# A helical minibinder against an archaeal riboflavin kinase

A loop glutamate, flanked by hydrophobic side chains, is the most distinctive residue of the site examined here. It belongs to the riboflavin kinase of an unclassified Candidatus Nanohaloarchaea.

Target sequence: MVTNTLLTPKLNNLSLFCDDNNILFKCITSSNCVEGKVFSGEGKASEFLQIKEYSEFIVEKTSFKPFPGTLNLQGKPEEIKKLKKNTKKDKMEGFEKNGKEFGGMNLYHVKVEGIKCCLIEPDLTRYGENVVEICSEFRLRSKLDLENGDRVKVDKTA

Starting minibinder, of 68 residues in three helices: SEQRYAIRLIRAPLIETDNEERIKQILALLRRIRRLVREKGVPMDERTKKMLEKIIREAEEKLRRVQQ

Folding the sequences together gives this model.
Amino acid sequence: MVTNTLLTPKLNNLSLFCDDNNILFKCITSSNCVEGKVFSGEGKASEFLQIKEYSEFIVEKTSFKPFPGTLNLQGKPEEIKKLKKNTKKDKMEGFEKNGKEFGGMNLYHVKVEGIKCCLIEPDLTRYGENVVEICSEFRLRSKLDLENGDRVKVDKTA
Amino acid sequence: SEQRYAIRLIRAPLIETDNEERIKQILALLRRIRRLVREKGVPMDERTKKMLEKIIREAEEKLRRVQQ
């Protein structure tokens, strides 16, 4: 019964316990966040983000130049919907270039583990309601040391 | 792993803050975790150990910067 030791003071709603040979973590979830799992998408985000109109819109709204790739997360649709409703949103309209039509996108301002990011939602994407695509100026997998199956917390901006 | 997730959650406020006292608290916690692994035999895989050492170095460097 008394083998657990509370190791953390109030640090971002995180409690750490040590049980003999294990460190146990208890996270107190704040509202308006998404806890997602990393997965590999189809690799099309790089081409999308290299299109000048999309990357320039992201720069305009976020002040960062997007790394040409996304962190793809699978999460609970209800958490995703709540996050989108409760964070800053920007809308890019579709456009025409060289006789070809391109869809618009929704852009939601988020943070991932302290890093300024955005969630992009192209109008023509048909990922399910359980998927989010995250952009930042960094390759988030490398910056945050992420692999497929890792849990990632996405928060609203303040 | 759950350990890596928790360590990343500790790192998040380190990224966000320039407050000396908060940086000291984060660094103390990370060093306590490292001590548990080294001295009490708490299991931790090599990838997570490397992440922990990297984050400790980042916290130490940030602390030096804000103390100037």

Every structure was predicted, and every verdict on binding was computed from those models rather than measured. In each round, a script mutated the binder's current lead, the best design up to that point, and the variant was compared with it.

## Helix 1 and the target's acidic residues

Round 1 combined R8N and L29S. Binder Arg8 had formed a salt bridge with the site's glutamate, Glu113, packed against target Leu146 and hydrogen-bonded to the backbone of target Arg151. Leu29, in helix 2, had rested on target Thr8. Predicted affinity was essentially unchanged, and the starting design stayed. Ser29 still reached Thr8, while Asn8 bonded to the backbone of target Leu144, perhaps offsetting the lost salt bridge.

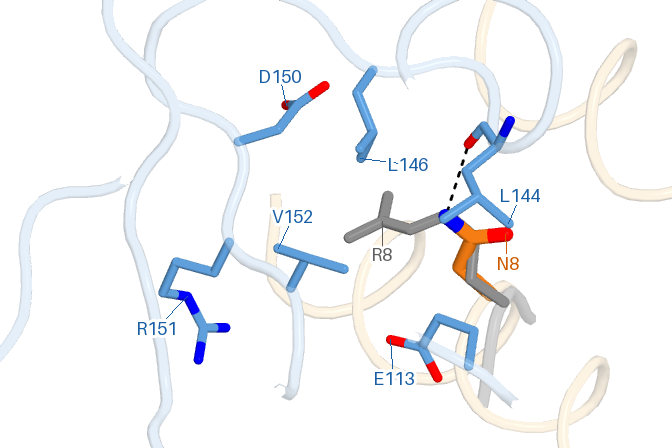
R8N beside target Glu113, Leu144 and Arg151, with the old side chain gray, the new one orange and target residues blue. Only one of the repeated predictions is pictured each time, with dashes for its possible hydrogen bonds; some don't hold up in repeat predictions, and the text doesn't count them.

In round 2, A6Y replaced an alanine that lay against target Phe25. The calculation disfavored it, and it was dropped. No reliable pose emerged, so crowding by the larger ring in this background was only a conjecture.

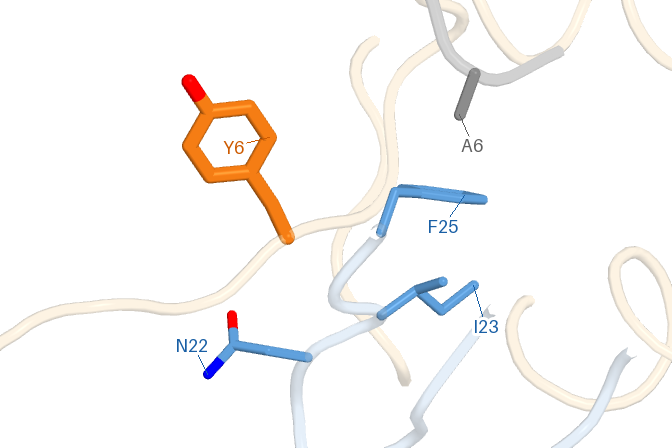
A6Y laid onto the earlier pose, near target Ile23 and Phe25.

Round 3 paired E2K with E16L. Binder Glu2 had only grazed target Phe25 and Arg151, whereas Glu16 had formed a salt bridge with target Lys111 and packed on Gly114. Predicted affinity was lower, and neither mutation was kept. The variant could not be placed confidently, but both changes removed negative charge near basic target residues.

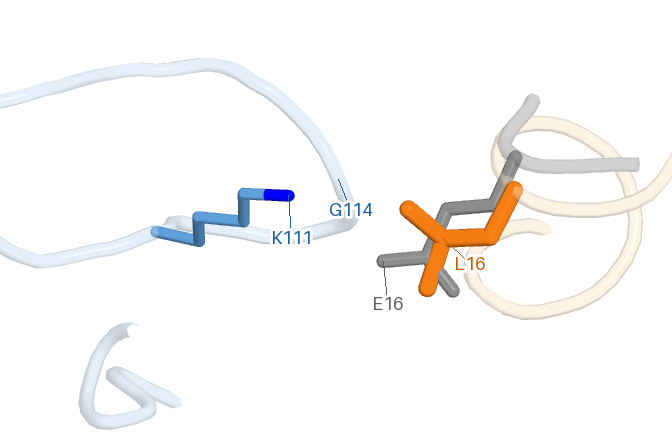
E16L with target Lys111 and Gly114.

R8P and P43N followed in round 4, replacing the arginine paired with target Glu113 and a loop proline that brushed target Asn21 and Asn22. The pair was predicted to diminish binding and was discarded. Its pose was uncertain. Since asparagine had been tolerated at position 8, proline's tendency to disrupt helices was a likelier cause than the lost charge.

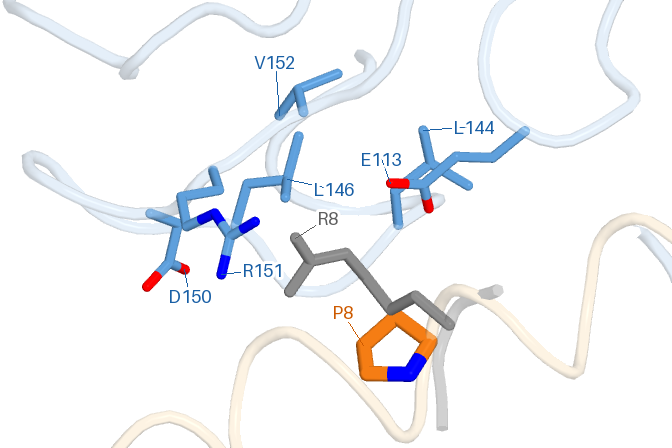
R8P laid onto the earlier pose, near target Glu113, Leu146 and Arg151.

## Helix 2 and the following loop

Round 5 tested L29I alone, at the leucine touching target Thr8. It was predicted to boost binding and became the current lead. Ile29 packed on target Leu7 instead, a more hydrophobic partner. However, binder Tyr5 lost its hydrogen bond to target Glu35 and binder Leu36 left target Ile23, so the contacts explained the gain only partly.

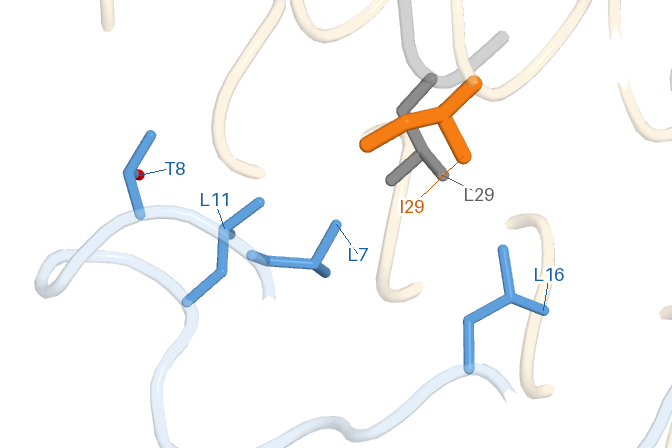
L29I among target Leu7, Thr8, Leu11 and Leu16.

M44I, in round 6, altered a loop methionine at the edge of contact with target Ile23. Predicted affinity fell sharply, and methionine was retained. No dependable pose was obtained. So marginal a contact could hardly explain the loss, and the branched side chain may instead have disturbed the binder's own loop.

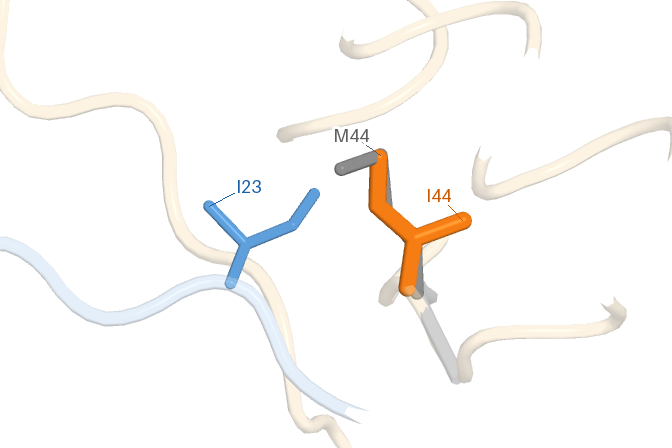
M44I laid onto the earlier pose, beside target Ile23.

## The length of helix 1 and its neighboring helices

Round 7 introduced Y5F and I15K. Binder Tyr5 had packed on target Glu35, Arg151 and Val152, and Ile15 on target Gly114 and Ile115. The calculation showed no preference, so the current lead stood. Both replacements kept those contacts, suggesting that the ring sufficed at position 5 and that lysine's aliphatic stem could stand in for isoleucine. Binder Arg8 meanwhile exchanged its bond to target Arg151 for bonds to the Leu144 and Asp145 backbone and a salt bridge with Asp150.

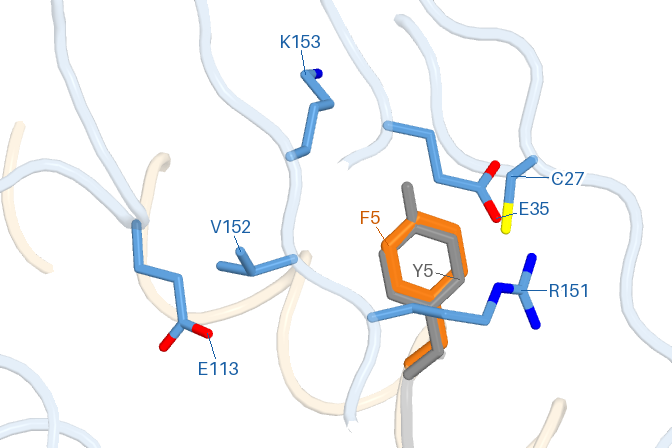
Y5F with target Glu35, Arg151 and Val152.

A12Q and E16Q made up round 8. Binder Ala12 had sat against target Glu113, and Glu16 against Gly114. The calculation strongly disfavored the pair, which was set aside. Without a trustworthy pose, neither crowding at position 12 nor lost charge at position 16 could be singled out.

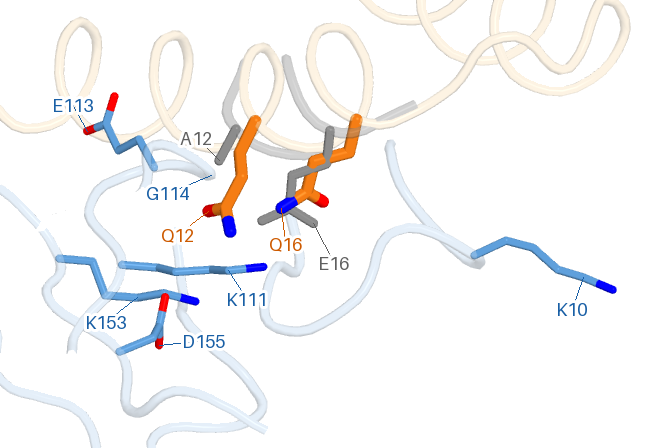
A12Q and E16Q near target Lys111, Glu113 and Gly114.

Round 9 applied R11V and R47Y. Binder Arg11 had bonded to the backbone of target Lys143. Arg47, in helix 3, had bonded to the backbone of target Asp145 and formed salt bridges with Glu147 and Asp150. Predicted affinity was far lower, and both arginines stayed. The model settled on no clear pose, plausibly because neither replacement could supply arginine's charge and flexible reach along this acidic stretch.

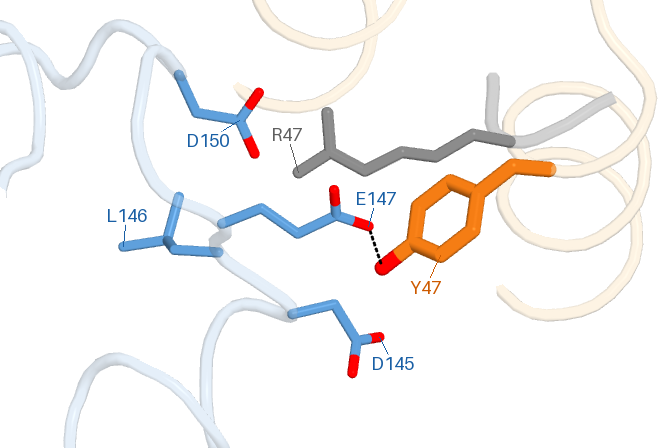
R47Y facing target Asp145, Glu147 and Asp150.

In round 10, R22E and K54S replaced an arginine that skimmed target Lys10 and Leu11 and a lysine paired with target Asp145. Together they were predicted to diminish binding greatly and were rejected. The pose was unresolved, although losing that salt bridge and making the binder more negative were both possible causes.

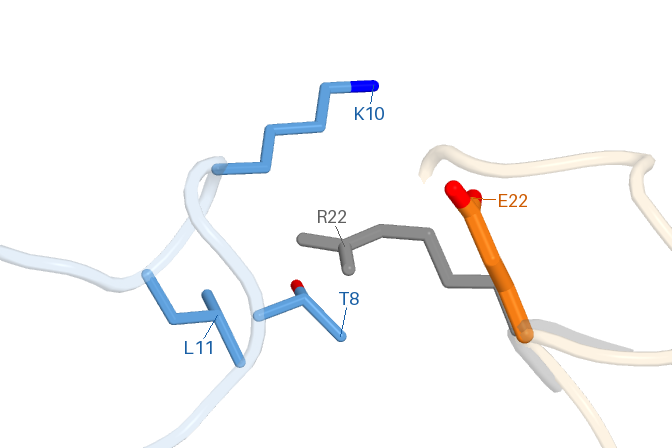
R22E laid onto the earlier pose, near target Thr8, Lys10 and Leu11.

## The target's strands and N-terminal loop

Round 11 joined L9Y to I29V. Binder Leu9 had nestled against target Leu14, Cys27 and Lys153, and Ile29 against target Leu7. A large drop in predicted affinity left the current lead in place. No convincing pose remained. Tyrosine may have been too bulky for position 9, though valine's shorter reach could also have contributed.

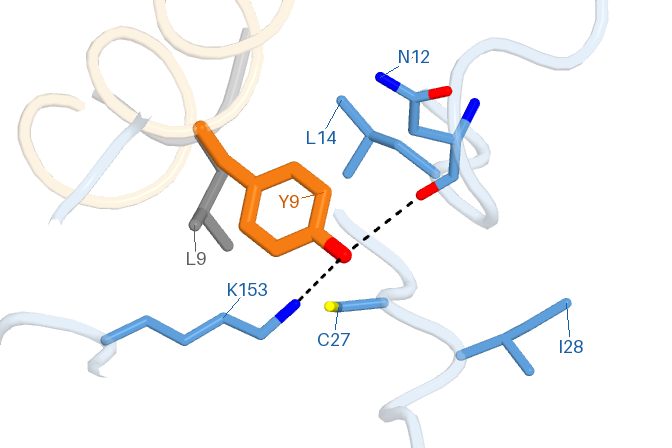
L9Y with target Leu14, Cys27 and Lys153.

Round 12 revisited A6Y, now with L9Q, at the alanine on target Phe25 and the leucine on target Leu14, Cys27 and Lys153. This combination was favored by the calculation and carried forward. Tyr6 packed on both Leu14 and Phe25, while Gln9 kept Leu14 and hydrogen-bonded to target Glu113. Binder Tyr5 regained its bond to target Glu35. Because A6Y alone had been disfavored, the ring's value apparently depended on its context, perhaps the flexible glutamine one turn away or the intervening L29I.

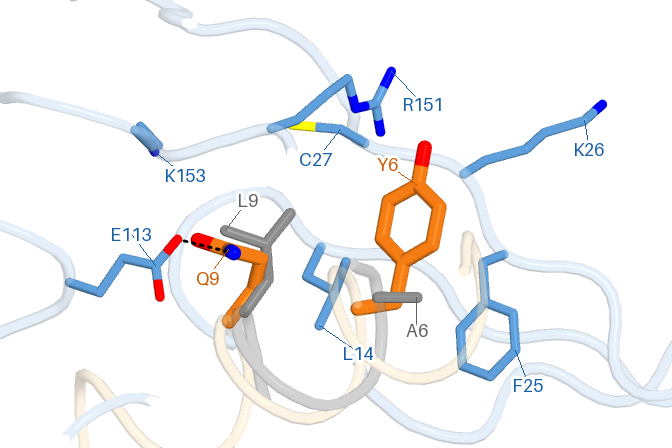
L9Q and A6Y with target Leu14, Phe25, Cys27 and Glu113.

R4L and R22L were tested in round 13. Binder Arg4 had lain just within reach of target Asp150, and Arg22 had bonded to the backbone of target Lys10. Predicted affinity held level, and neither was adopted. Leu4 remained peripheral, and Leu22 packed on target Leu11. The pose shifted, with binder Tyr5 gaining packing as it and Arg8 lost hydrogen bonds, changes that may have cancelled out.

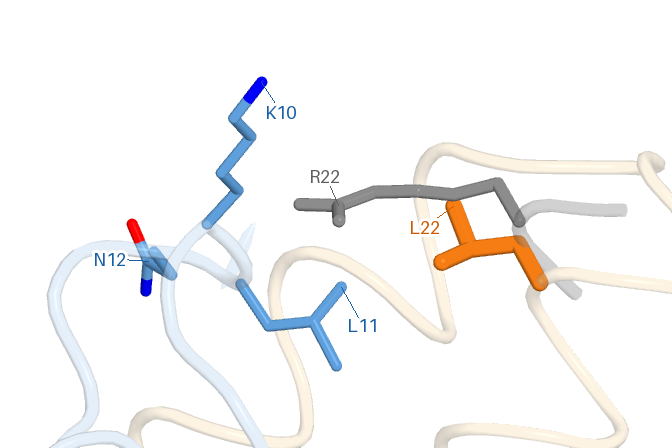
R22L beside target Lys10, Leu11 and Asn12.

Round 14 brought P13L, Q25E and E58Q. Binder Pro13 had packed on target Leu11 and Asn12, while neither Gln25 nor Glu58 had a stable partner on the target. Predicted affinity was higher, and all three entered the current lead. Leu13 additionally reached target Leu14, Glu25 grazed Leu11, and Gln58 stayed clear. Binder Arg11 gained a salt bridge with target Glu113. Better hydrophobic coverage and a more regular helix were plausible reasons, but P13L was not isolated.

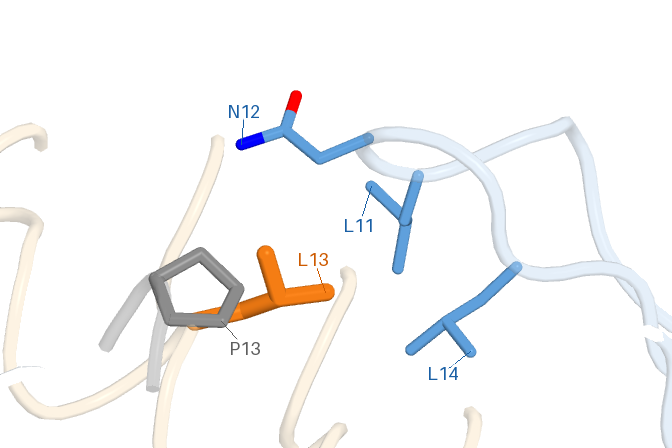
P13L against target Leu11, Asn12 and Leu14.

In round 15, Y6W and L13E replaced the tyrosine then on target Phe25 and Cys27 and the leucine on target Leu11, Asn12 and Leu14. The calculation disfavored the variant, which went no further. Trp6 added a contact with Leu14, but Glu13 traded its packing for a hydrogen bond to Asn12. The pose moved, and binder Gln9, Ile29 and Ile33 lost contacts. A charge probably suited this leucine patch poorly, although the larger ring may also have displaced the binder.

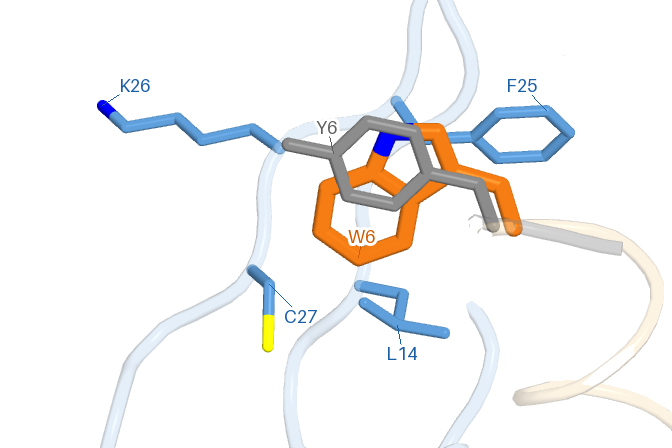
Y6W with target Leu14, Phe25 and Cys27.

## The two flanks of the site

Round 16 combined I10L and E16R. Binder Ile10 had made glancing contact with target Leu14, and Glu16 had paired with target Lys111. Predicted affinity was much lower, so both were abandoned. Leu10 made no lasting contact, Arg16 kept only target Gly114, and binder Ile33 and Leu36 lost packing. Placing a positive charge beside Lys111 was the likelier problem, consistent with the earlier losses when Glu16 was replaced.

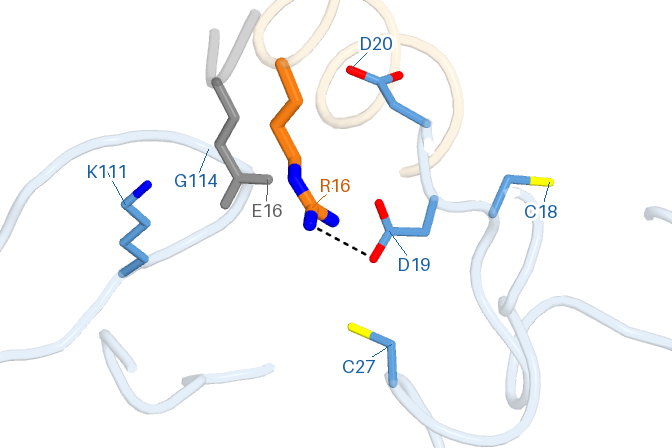
E16R near target Lys111 and Gly114.

Round 17 introduced I15W and the reversion I29L. Binder Ile15 had touched target Gly114, and Ile29 target Thr8 and Leu11. The pair was predicted to boost binding and became the current lead. Trp15 spread across target Ile115, Lys143 and Leu144, while Leu29 met target Leu16. The broad indole probably covered more nonpolar surface than isoleucine or lysine had, though the reversion's share was unknown.

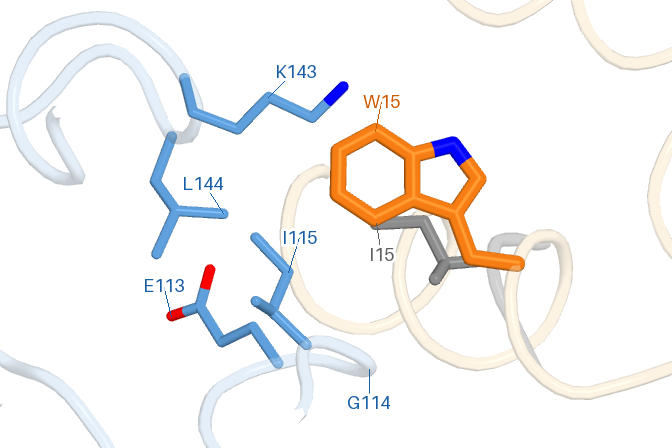
I15W with target Ile115, Lys143 and Leu144.

R22M, in round 18, replaced an arginine lightly touching target Leu11 and Asn12. It made no appreciable difference to predicted affinity and was not retained. Met22 packed on target Lys10, and binder Glu25 settled onto Leu11. As in round 13, this position appeared not to need its positive charge.

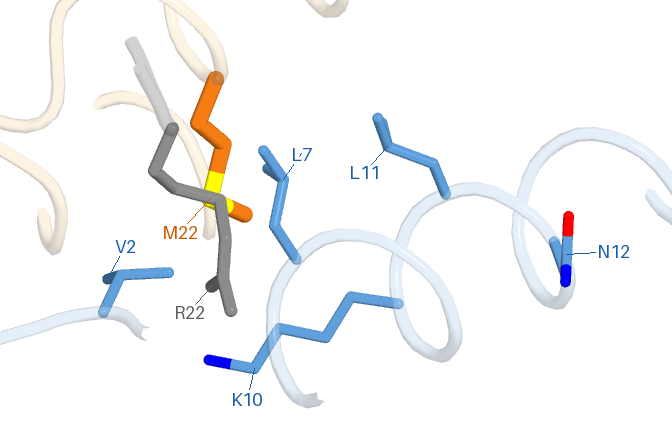
R22M near target Lys10, Leu11 and Asn12.

Round 19 paired I10A with K49R. Binder Ile10 had only brushed target Leu14, and Lys49 had made no persistent contact. The calculation favored the variant, and it became the current lead. Neither replacement gained a partner, but binder Tyr6 now packed on target Ser15 and bonded to its backbone, and Tyr5 reached target Cys27. The smaller alanine may have let helix 1 settle, although K49R was not tested separately.

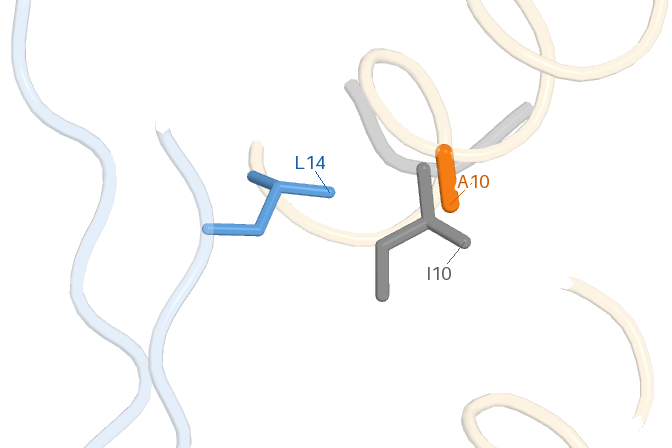
I10A beside target Leu14.

## The interface as a whole

The design from round 19 was the best overall, with a confidently modelled interface and far higher predicted affinity than the start. It carried A6Y, L9Q, I10A, P13L, I15W, Q25E, K49R and E58Q.

Final sequence: SEQRYYIRQARALLWETDNEERIKEILALLRRIRRLVREKGVPMDERTRKMLEKIIRQAEEKLRRVQQ

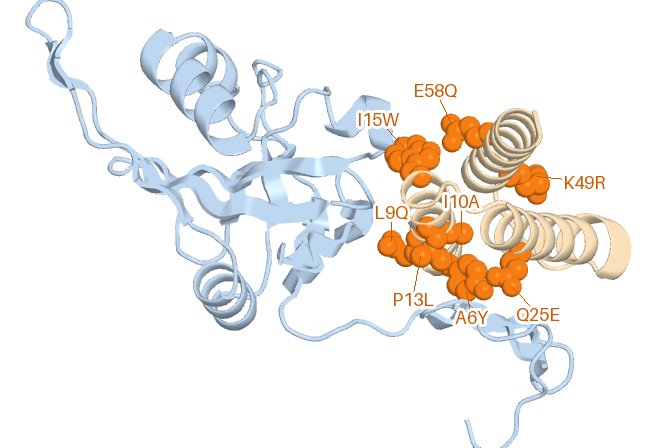
The final complex, with the target pale blue, the binder pale orange and side chains differing from the start as orange spheres.

The predictions favored a first helix with nonpolar contacts arranged around a polar center. Binder Tyr5 and Tyr6 covered the target's strands, Leu13 its Leu11 and Leu14 patch, and Trp15 its Ile115 and Leu144 patch. Tyr6 was favored only in the background containing Gln9, which joined binder Arg8 and Arg11 around target Glu113. Alanines suited positions 10 and 12. Glutamate was preferred at position 16, opposite target Lys111, and basic residues at 47 and 54, near the target's acidic Asp145 to Asp150 stretch. Helix 2 supplied aliphatic packing, with leucine or isoleucine at position 29, while position 22 accepted uncharged side chains.

The calculations argued against proline at position 8, tyrosine at 9, glutamate at 13 or 22, isoleucine at 44, and replacing Ala12, Glu16, Lys54 or the Arg11 and Arg47 pair. Of these warnings, only that against M44I rested on a single mutation, and the rest were inferences from combinations.